# Nanobody design against a bacterial TerB family protein

The nanobody covered a largely helical surface of a bacterial TerB family tellurite resistance protein, where acidic side chains lay among exposed hydrophobic ones beside a short loop. The structures and outcomes below are all computer predictions, with no measurement of binding behind them.

Target sequence: MTQPQREALFDLLTLSIYADAHISLTEERLLESAFIAEGWDSEYPKSLFIDESFARAREMAESDDSIFDYINERAQVFTTKTAQKEVLGVVKGILKSDGETPEENEFYSLLVQALPKAK

Starting nanobody: QVQLQESGGGLVQAGGSLRVSCAASGRRANPYAMAWFRQAPGKEREFLAAMLLSGYTDYGDSVRGRFTISRDYAKNSVDLQLDGLRPEDTAVYYCAAFNPLRRRRRLENIAYWGQGTQVTVSS

Co-folded model of the target and the binder:
């Protein structure tokens, strides 16, 4: 997972919290996820990015159109089959830990629909 | 903006069947999930069925087992098959588009409404 992909995945998951996405994800559980807890590869401070990501998510969740635009925009960084498998794997892991079937979840379906054609 | 156009309403005898269709168009039609509601004279709009992006369907209790929602992905349309019709099913039938992340049975969560199509069931 590249640093831009890590940041995009975090932005998508903070959005899911504020968009009432039928994911039982909390801010605490998101911060404990391995992809963000262990993998930071940027000179930009992680704590500042996290605070800004939550602020963006709260703003974007205010309307349906901004939710859809944000998901579409952030999904574009996952350009390879490997990257798409990895991002969908993280989301599936969260859903399964809550006892949900990923293929029946609407946030998962929106993300799958937004992913670009893989190279 | 999403534009919704219902068709297929009309007059039918009790016990009969009718199919209503909703065509969705506009820049953002694809991300929205689709639902059907109805409104009889003097009553509030009633949830009938929804088709989510995942393919999951949800039905109101009053119509479960009689009405069937389906999607034509090529035409971006959502149909409601109305079987076993009764005079109390007489209403204006409305197509609705909503963000699938919202609670689907709540009127305030509907983003776009169609104009409605009249269904009249004679005894």
């Amino acid at each position: 997972m590249t640093q831009p992909q890590r940041e995009a995945l975090f932005d998508l998951l903070t959005l899911s919290i504020y968009a009432d996405a039928h994911i039982s994800l909390t801010e605490e559980r998101l911060l404990e996820s391995a992809f963000i807890a262990e993998g930071w590869d940027s000179e930009y401070p992680k704590s500042l990015f996290i605070d800004e990501s939550f602020a963006r998510a709260r703003e974007m969740a205010e309307s349906d159109d901004s939710i859809f635009d944000y998901i579409n925009e952030r999904a574009q960084v996952f350009t390879t089959k490997t990257a798409q498998k990895e991002v969908l794997g993280v989301v599936k892991g969260i859903l399964k830990s809550d006892g949900e079937t990923p293929e029946e979840n609407e946030f998962y379906s929106l993300l799958v629909q937004a992913l670009p054609k893989a190279k | 903006q999403v534009q919704l156009q219902e068709s297929g309403g009309g007059l039918v005898q009790a016990g009969g069947s009718l199919r209503v269709s909703c065509a969705a168009s506009g820049r953002r039609a694809n991300p929205y999930a689709m639902a059907w509601f109805r409104q009889a004279p003097g009553k509030e709009r009633e949830f009938l069925a929804a088709m989510l992006l995942s393919g999951y369907t949800d039905y109101g209790d009053s119509v479960r087992g009689r009405f069937t929602i389906s999607r034509d992905y090529a035409k971006n349309s959502v149909d409601l098959q109305l079987d076993g019709l009764r005079p109390e099913d007489t209403a204006v039938y409305y197509c609705a588009a909503f963000n699938p992340l919202r609670r689907r049975r709540r009127l305030e969560n509907i983003a776009y409404w169609g104009q409605g199509t009249q269904v009249t069931v004679s005894s």

Residues are numbered sequentially along each chain, without an antibody numbering scheme. At the start, the binder's CDR1 lay against the target's D64, D65, F68 and D69, and CDR2 against its E104, E106 and L110. CDR3 bridged the two areas and reached the target's loop at A21 and H22. Every replacement was made in the binder, and each trial was compared with the parent sequence, meaning the best design up to that point.

Trial 1. R28I and Y32T in CDR1, with Y112H in CDR3, were predicted to be very harmful. R28 had formed a salt bridge with the target's D69, while Y32 had packed against its D64 and F68 and hydrogen-bonded to D65. Isoleucine has no charge and threonine little reach, but the complex could not be modelled reliably, so the cause remained uncertain.

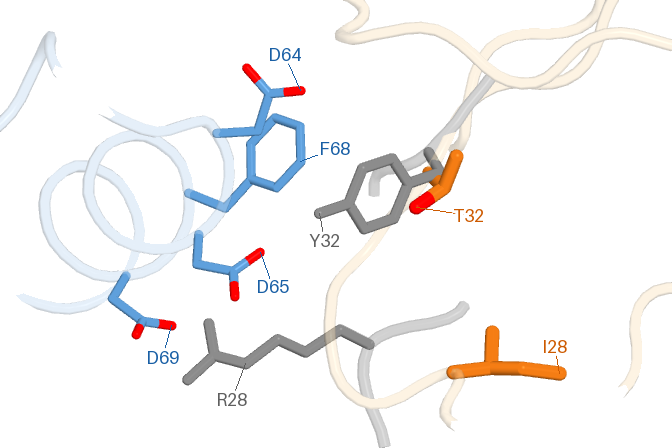
Y32T and R28I near the target's D64, D65, F68 and D69, with old side chains gray, new ones orange and target residues blue. In every panel, a dashed line is a polar contact in that particular model; the text follows the consensus of the predictions, so the two can differ.

Trial 2. With A111G and Y112N in CDR3, the nanobody was predicted to bind much more weakly. The old residues had only grazed the target's D64 and D65, and the new ones made no lasting contact. The binder's P100 also left the target's F68. These small changes hardly explained the drop, which may have reflected altered loop shape.

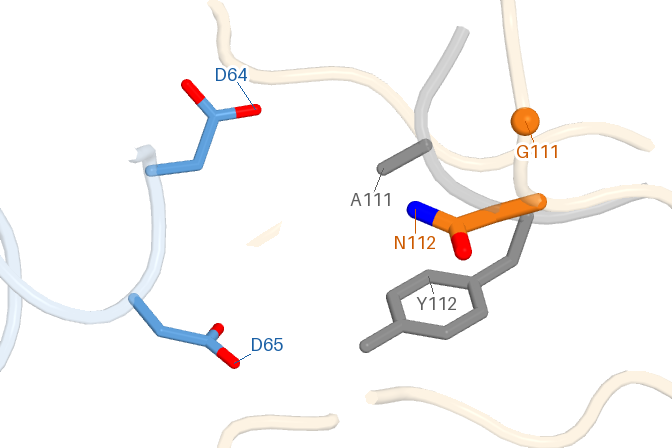
A111G and Y112N near the target's D64 and D65.

Trial 3. Y32W in CDR1 and R103K in CDR3 were together predicted to be helpful. Tryptophan kept the aromatic packing on the target's D64 and F68 but gave up the hydrogen bond to D65, and lysine loosened the contact with its H22. The binder's L101 shifted along the target's loop, packing on A19 and D20 and making a backbone hydrogen bond with A21. That fit may have supplied the gain, and both replacements entered the parent sequence.

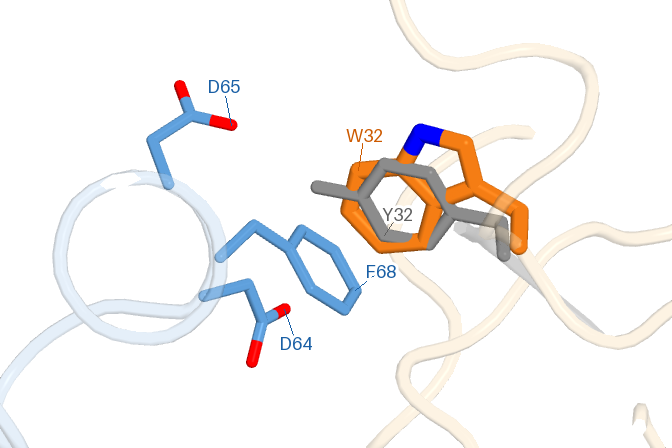
Y32W with the target's D64, D65 and F68.

Trial 4. R28N and P31R, both in CDR1, were predicted to be harmless, with no real gain. N28 exchanged a salt bridge for hydrogen bonds to the target's D65, D69 and N72. Where proline had scarcely touched, R31 packed on the target's F68, L110 and Q113 and bonded to N72 and Q113. The binder's L101 lost its backbone bond, possibly offsetting these additions, and the parent sequence stayed unchanged.

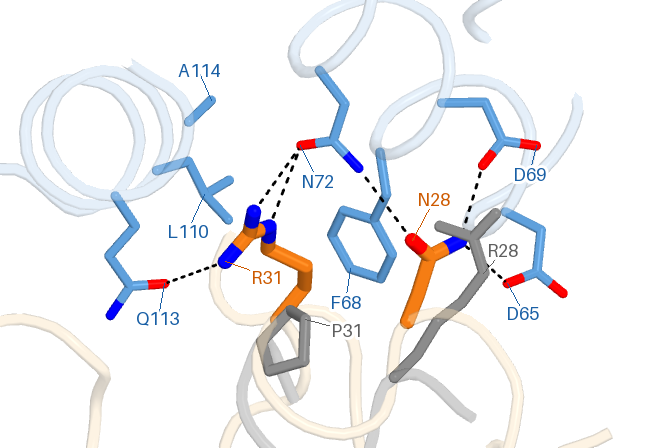
P31R and R28N with the target's D65, F68, D69, N72, L110 and Q113.

Trial 5. The variant with R28S in CDR1 and S54N in CDR2 was predicted to bind far more weakly. Serine, probably too short, lost arginine's hold on the target's F68 and D69. N54 still hydrogen-bonded to the target's E106, but its backbone bond there gave way to bonds with the backbone of E103 and E104. Either replacement could have been responsible.

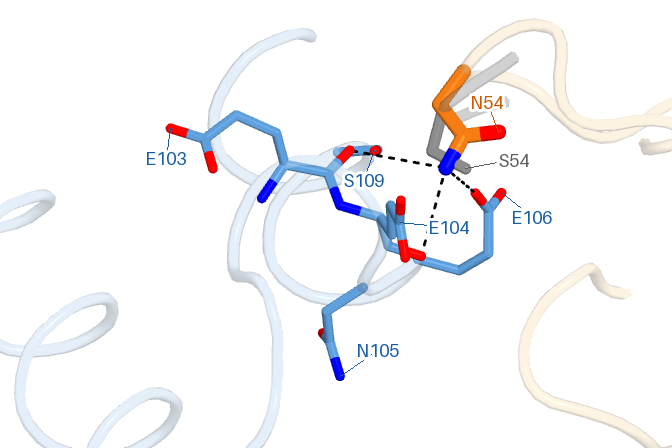
S54N with the target's E103, E104 and E106.

Trial 6. P31S and the reversion W32Y gave a design predicted to bind more tightly. S31 packed against the target's F68, which proline had only brushed, and tyrosine's hydroxyl restored the hydrogen bond to D65. The binder's N30 also gained a backbone bond to the target's Q113, perhaps because CDR1 settled differently without proline. This became the parent sequence, still carrying K103.

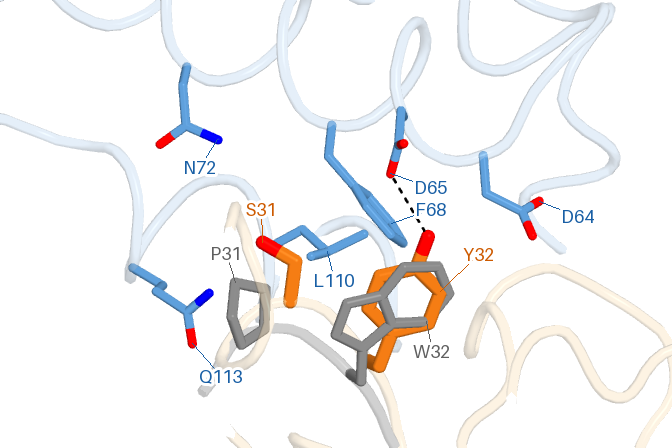
W32Y and P31S with the target's D64, D65, F68 and Q113.

Trial 7. S31L combined with Y32V was predicted to be severely harmful. Leucine extended the packing from the target's F68 to L110 and Q113, but valine lost all of tyrosine's contacts, and the binder's N30 lost its backbone bond. Position 32 appeared to need a large ring to reach the target's D64 and F68.

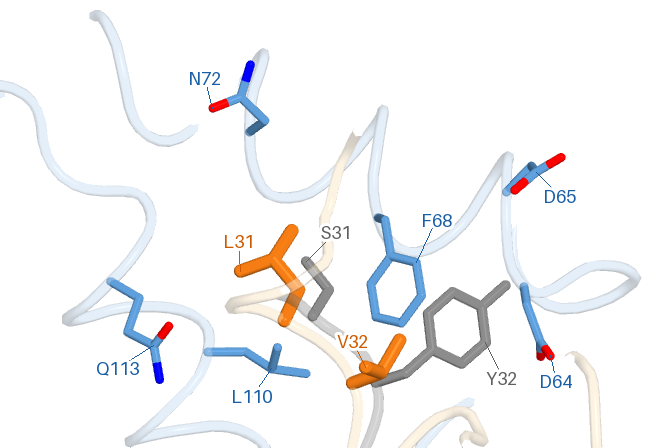
S31L and Y32V near the target's D64, D65, F68, L110 and Q113.

Trial 8. G55D in CDR2 and K103R in CDR3 were predicted to be harmless, though no improvement. Neither position held a steady contact before or after, which plausibly explained why even an added negative charge was tolerated against this acidic target. Neither replacement was kept.

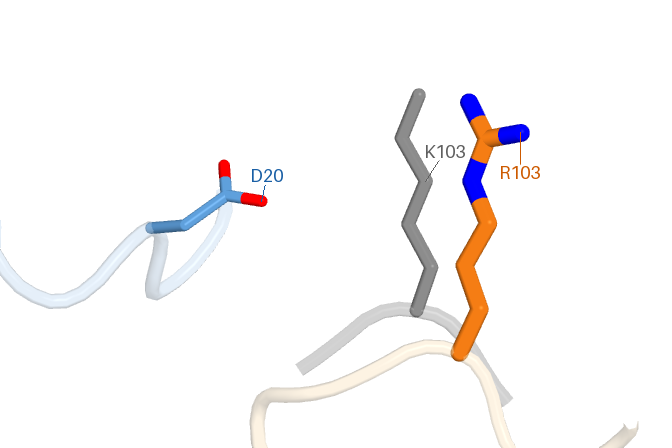
K103R near the target's D20.

Trial 9. Shortening two leucines, through L52V in CDR2 and L101V in CDR3, was predicted to make binding much weaker. L52 had rested on the target's E106, and L101 had nestled among its A19, A21, E106, F107 and L110. Valine may have been too short to fill that largely hydrophobic site, although no dependable model of the complex emerged to show this.

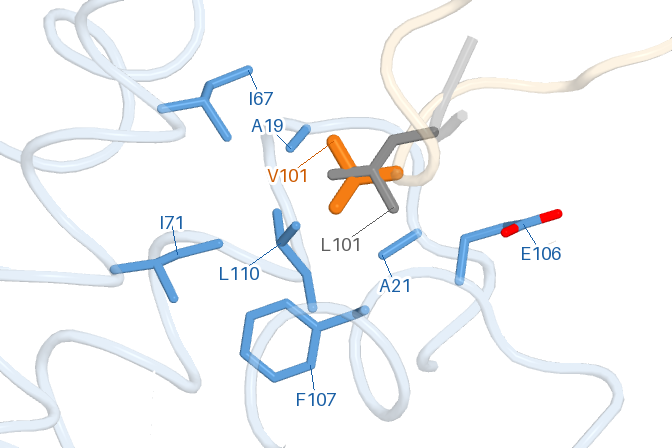
L101V with the target's A19, A21, E106, F107 and L110.

Trial 10. N30S and S31K in CDR1, with P100L in CDR3, were predicted to be very harmful. S30 preserved the backbone bond to the target's Q113, and K31 added packing on L110. L100, however, left the target's F68, while the binder's R27 lost its salt bridge to D69 and Y32 switched its hydrogen bond from D65 to D64. The larger side chains may have pushed CDR1 out of position.

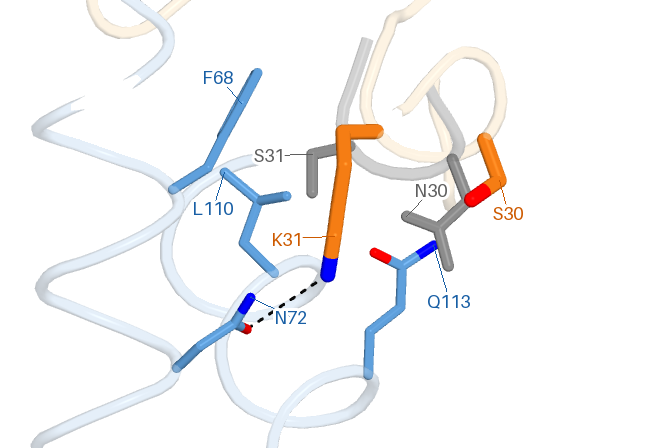
S31K and N30S with the target's F68, L110 and Q113.

Trial 11. A design carrying N30H in CDR1 and L53R in CDR2 was predicted to bind far more weakly. R53 kept leucine's contacts and added hydrogen bonds to the target's S109 and Q113. H30 packed on Q113 but lost the backbone bond, and the binder's R27 again parted from the target's D69. The new bonds evidently did not compensate, perhaps because burying a charged group is costly.

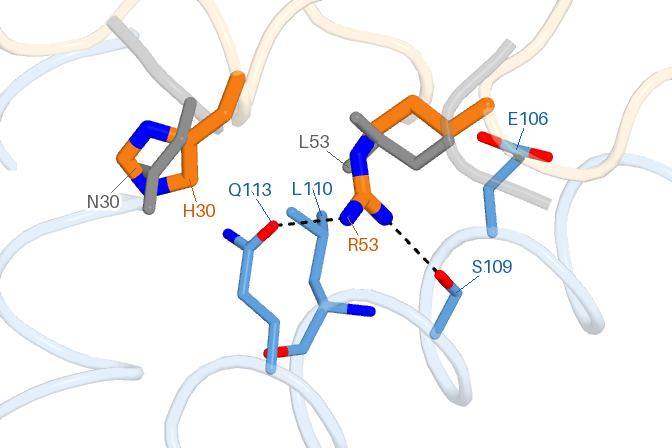
L53R and N30H with the target's E106, S109, L110 and Q113.

Trial 12. L53V and P100A were predicted to be harmless, leaving the parent sequence in place. Valine retained the backbone bond to the target's E106 and the hydrophobic contact with L110. Alanine lost the target's F68, and the binder's S54 lost its side-chain bond to E106, so neither contact seemed indispensable.

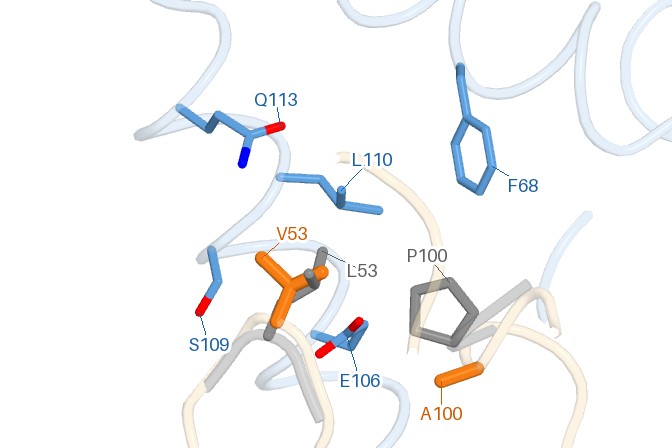
L53V and P100A with the target's F68, E106 and L110.

Trial 13. With R27S, S31H and Y112R, predicted binding was weaker. H31 added a hydrogen bond to the target's N72, but S27 could not replace the salt bridge to D69, and R112 made no lasting contact. The binder's Y32 also lost its bond to the target's D65, suggesting a poorer grip on the acidic helix.

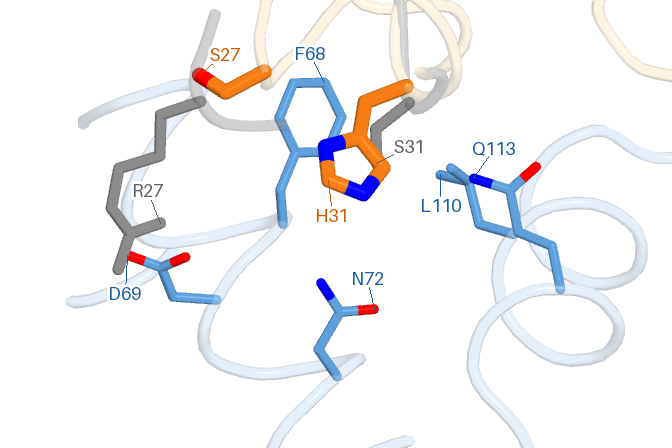
S31H and R27S with the target's F68, D69 and N72.

Trial 14. Y32W paired with S54G was predicted to be harmful. Tryptophan again packed on the target's D64 and F68 without bonding to D65. Glycine kept the backbone bond to the target's E106 but lost serine's hydroxyl bond and its packing on E104. Both hydroxyls went at once, so their contributions could not be separated.

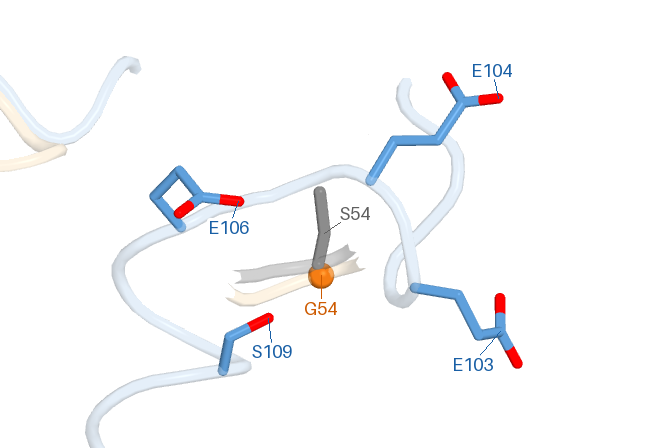
S54G with the target's E104 and E106.

Trial 15. S31L and Y112F yielded a nanobody predicted to bind more weakly. Leucine added packing on the target's L110, while F112 lost tyrosine's faint contact with D65. The binder's R27 and N30 lost their links to the target's D69 and Q113, hinting that bulk at position 31 disturbed the neighbouring residues.

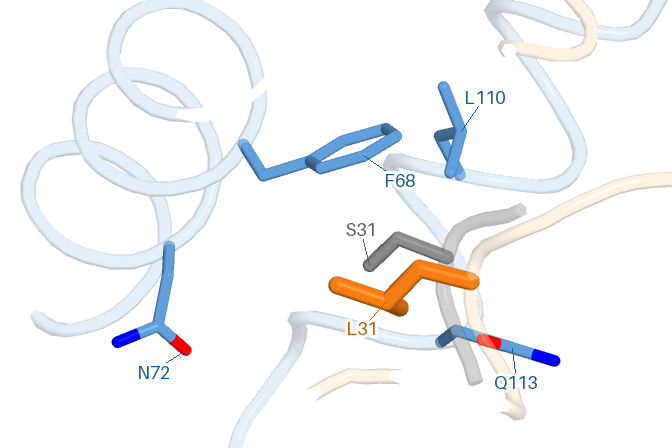
S31L with the target's F68, L110 and Q113.

Trial 16. N99V and P100L in CDR3 were predicted to be strongly harmful. Valine still packed on the target's D64 and F68 but had no amide to hydrogen-bond with D64. L100 left F68, and the binder's R27 and Y32 shifted as in trial 10. Since alanine had also lost F68 with no overall cost, leucine's bulk was the likelier problem at position 100.

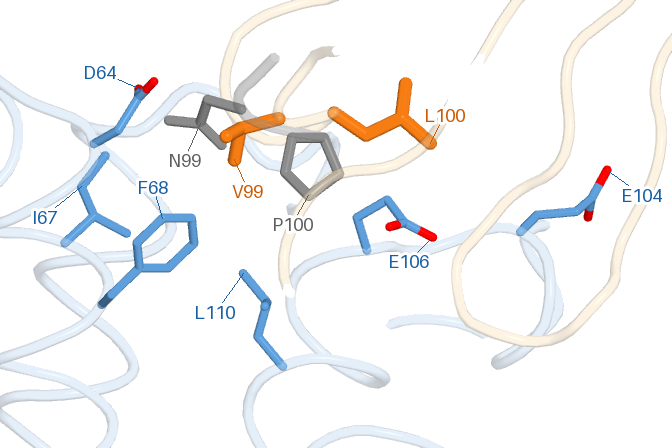
N99V and P100L with the target's D64, F68 and E106.

Trial 17. R28N, G55D and Y112K together were predicted to tighten binding. N28 traded the salt bridge for hydrogen bonds to the target's D69 and to both the side chain and backbone of D65, while staying against F68. The binder's R27 and N30 gained packing on the target's D65 and Q113, respectively. D55 and K112 made no steady contact, so N28 was the most visible contributor, though it was never tested alone. All three joined the parent sequence.

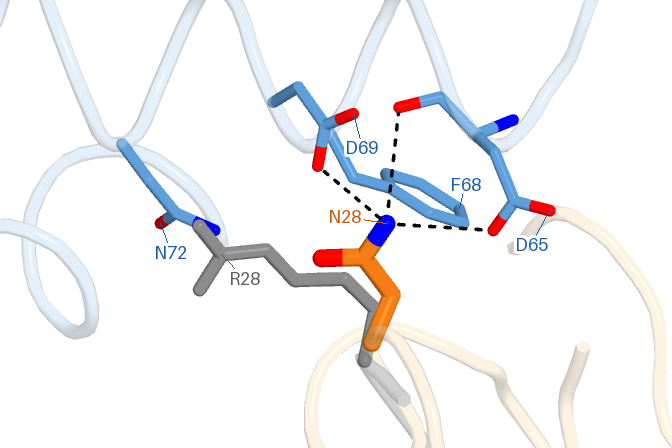
R28N with the target's D65, F68, D69 and N72.

Trial 18. N30Y and P100N were predicted to be very harmful. Y30 kept the backbone bond to the target's Q113 but not the packing, and N100 lost F68. In CDR2, L52 and S54 both let go of the target's E106, suggesting that a larger, polar residue at position 100 had unsettled the adjacent loop.

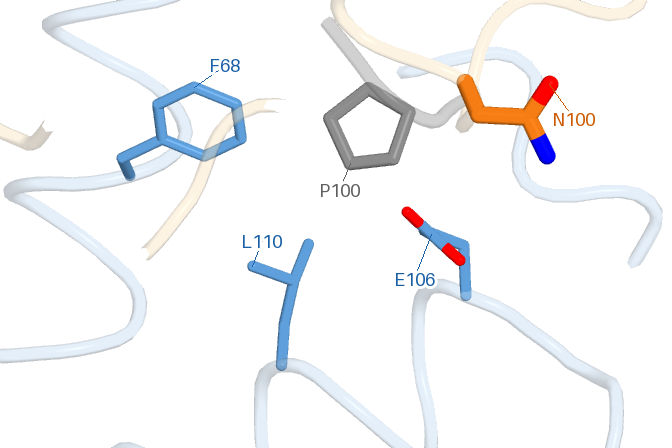
P100N with the target's F68, E106 and L110.

The best design came from trial 17 and differed from the start by R28N, P31S, G55D, R103K and Y112K. It was predicted to bind far more tightly than the starting nanobody, with a confidently modelled interface.

Final nanobody: QVQLQESGGGLVQAGGSLRVSCAASGRNANSYAMAWFRQAPGKEREFLAAMLLSDYTDYGDSVRGRFTISRDYAKNSVDLQLDGLRPEDTAVYYCAAFNPLRKRRRLENIAKWGQGTQVTVSS

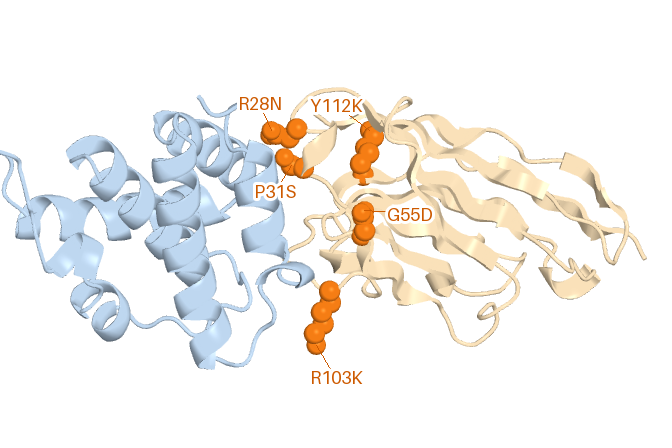
The whole final complex, with the target pale blue, the binder pale orange and side chains that differ from the start as orange spheres.

Against the target's D64, D65, F68 and D69, the predictions favored hydrogen-bond donors and aromatic packing. The binder supplied these through N28, Y32 and N99, with R27 and R102 forming salt bridges to the target's D69 and D64. Small S31 sat against the target's F68, and N30 reached its Q113. On the other side, the favored arrangement had the binder's L101 against the target's loop, F107 and L110, a hydrophobic residue at binder position 53, and CDR2 backbone bonds to the target's E106. Binder position 100 appeared to suit compact proline or alanine.

Because replacements always came in groups, the cautions are inferences. The predictions disfavored designs with isoleucine or serine at binder position 28, a non-aromatic residue at 32, arginine at 53, leucine or asparagine at 100, or shortened leucines at 52 and 101. Larger side chains at 31 added contacts but never featured in an improved design.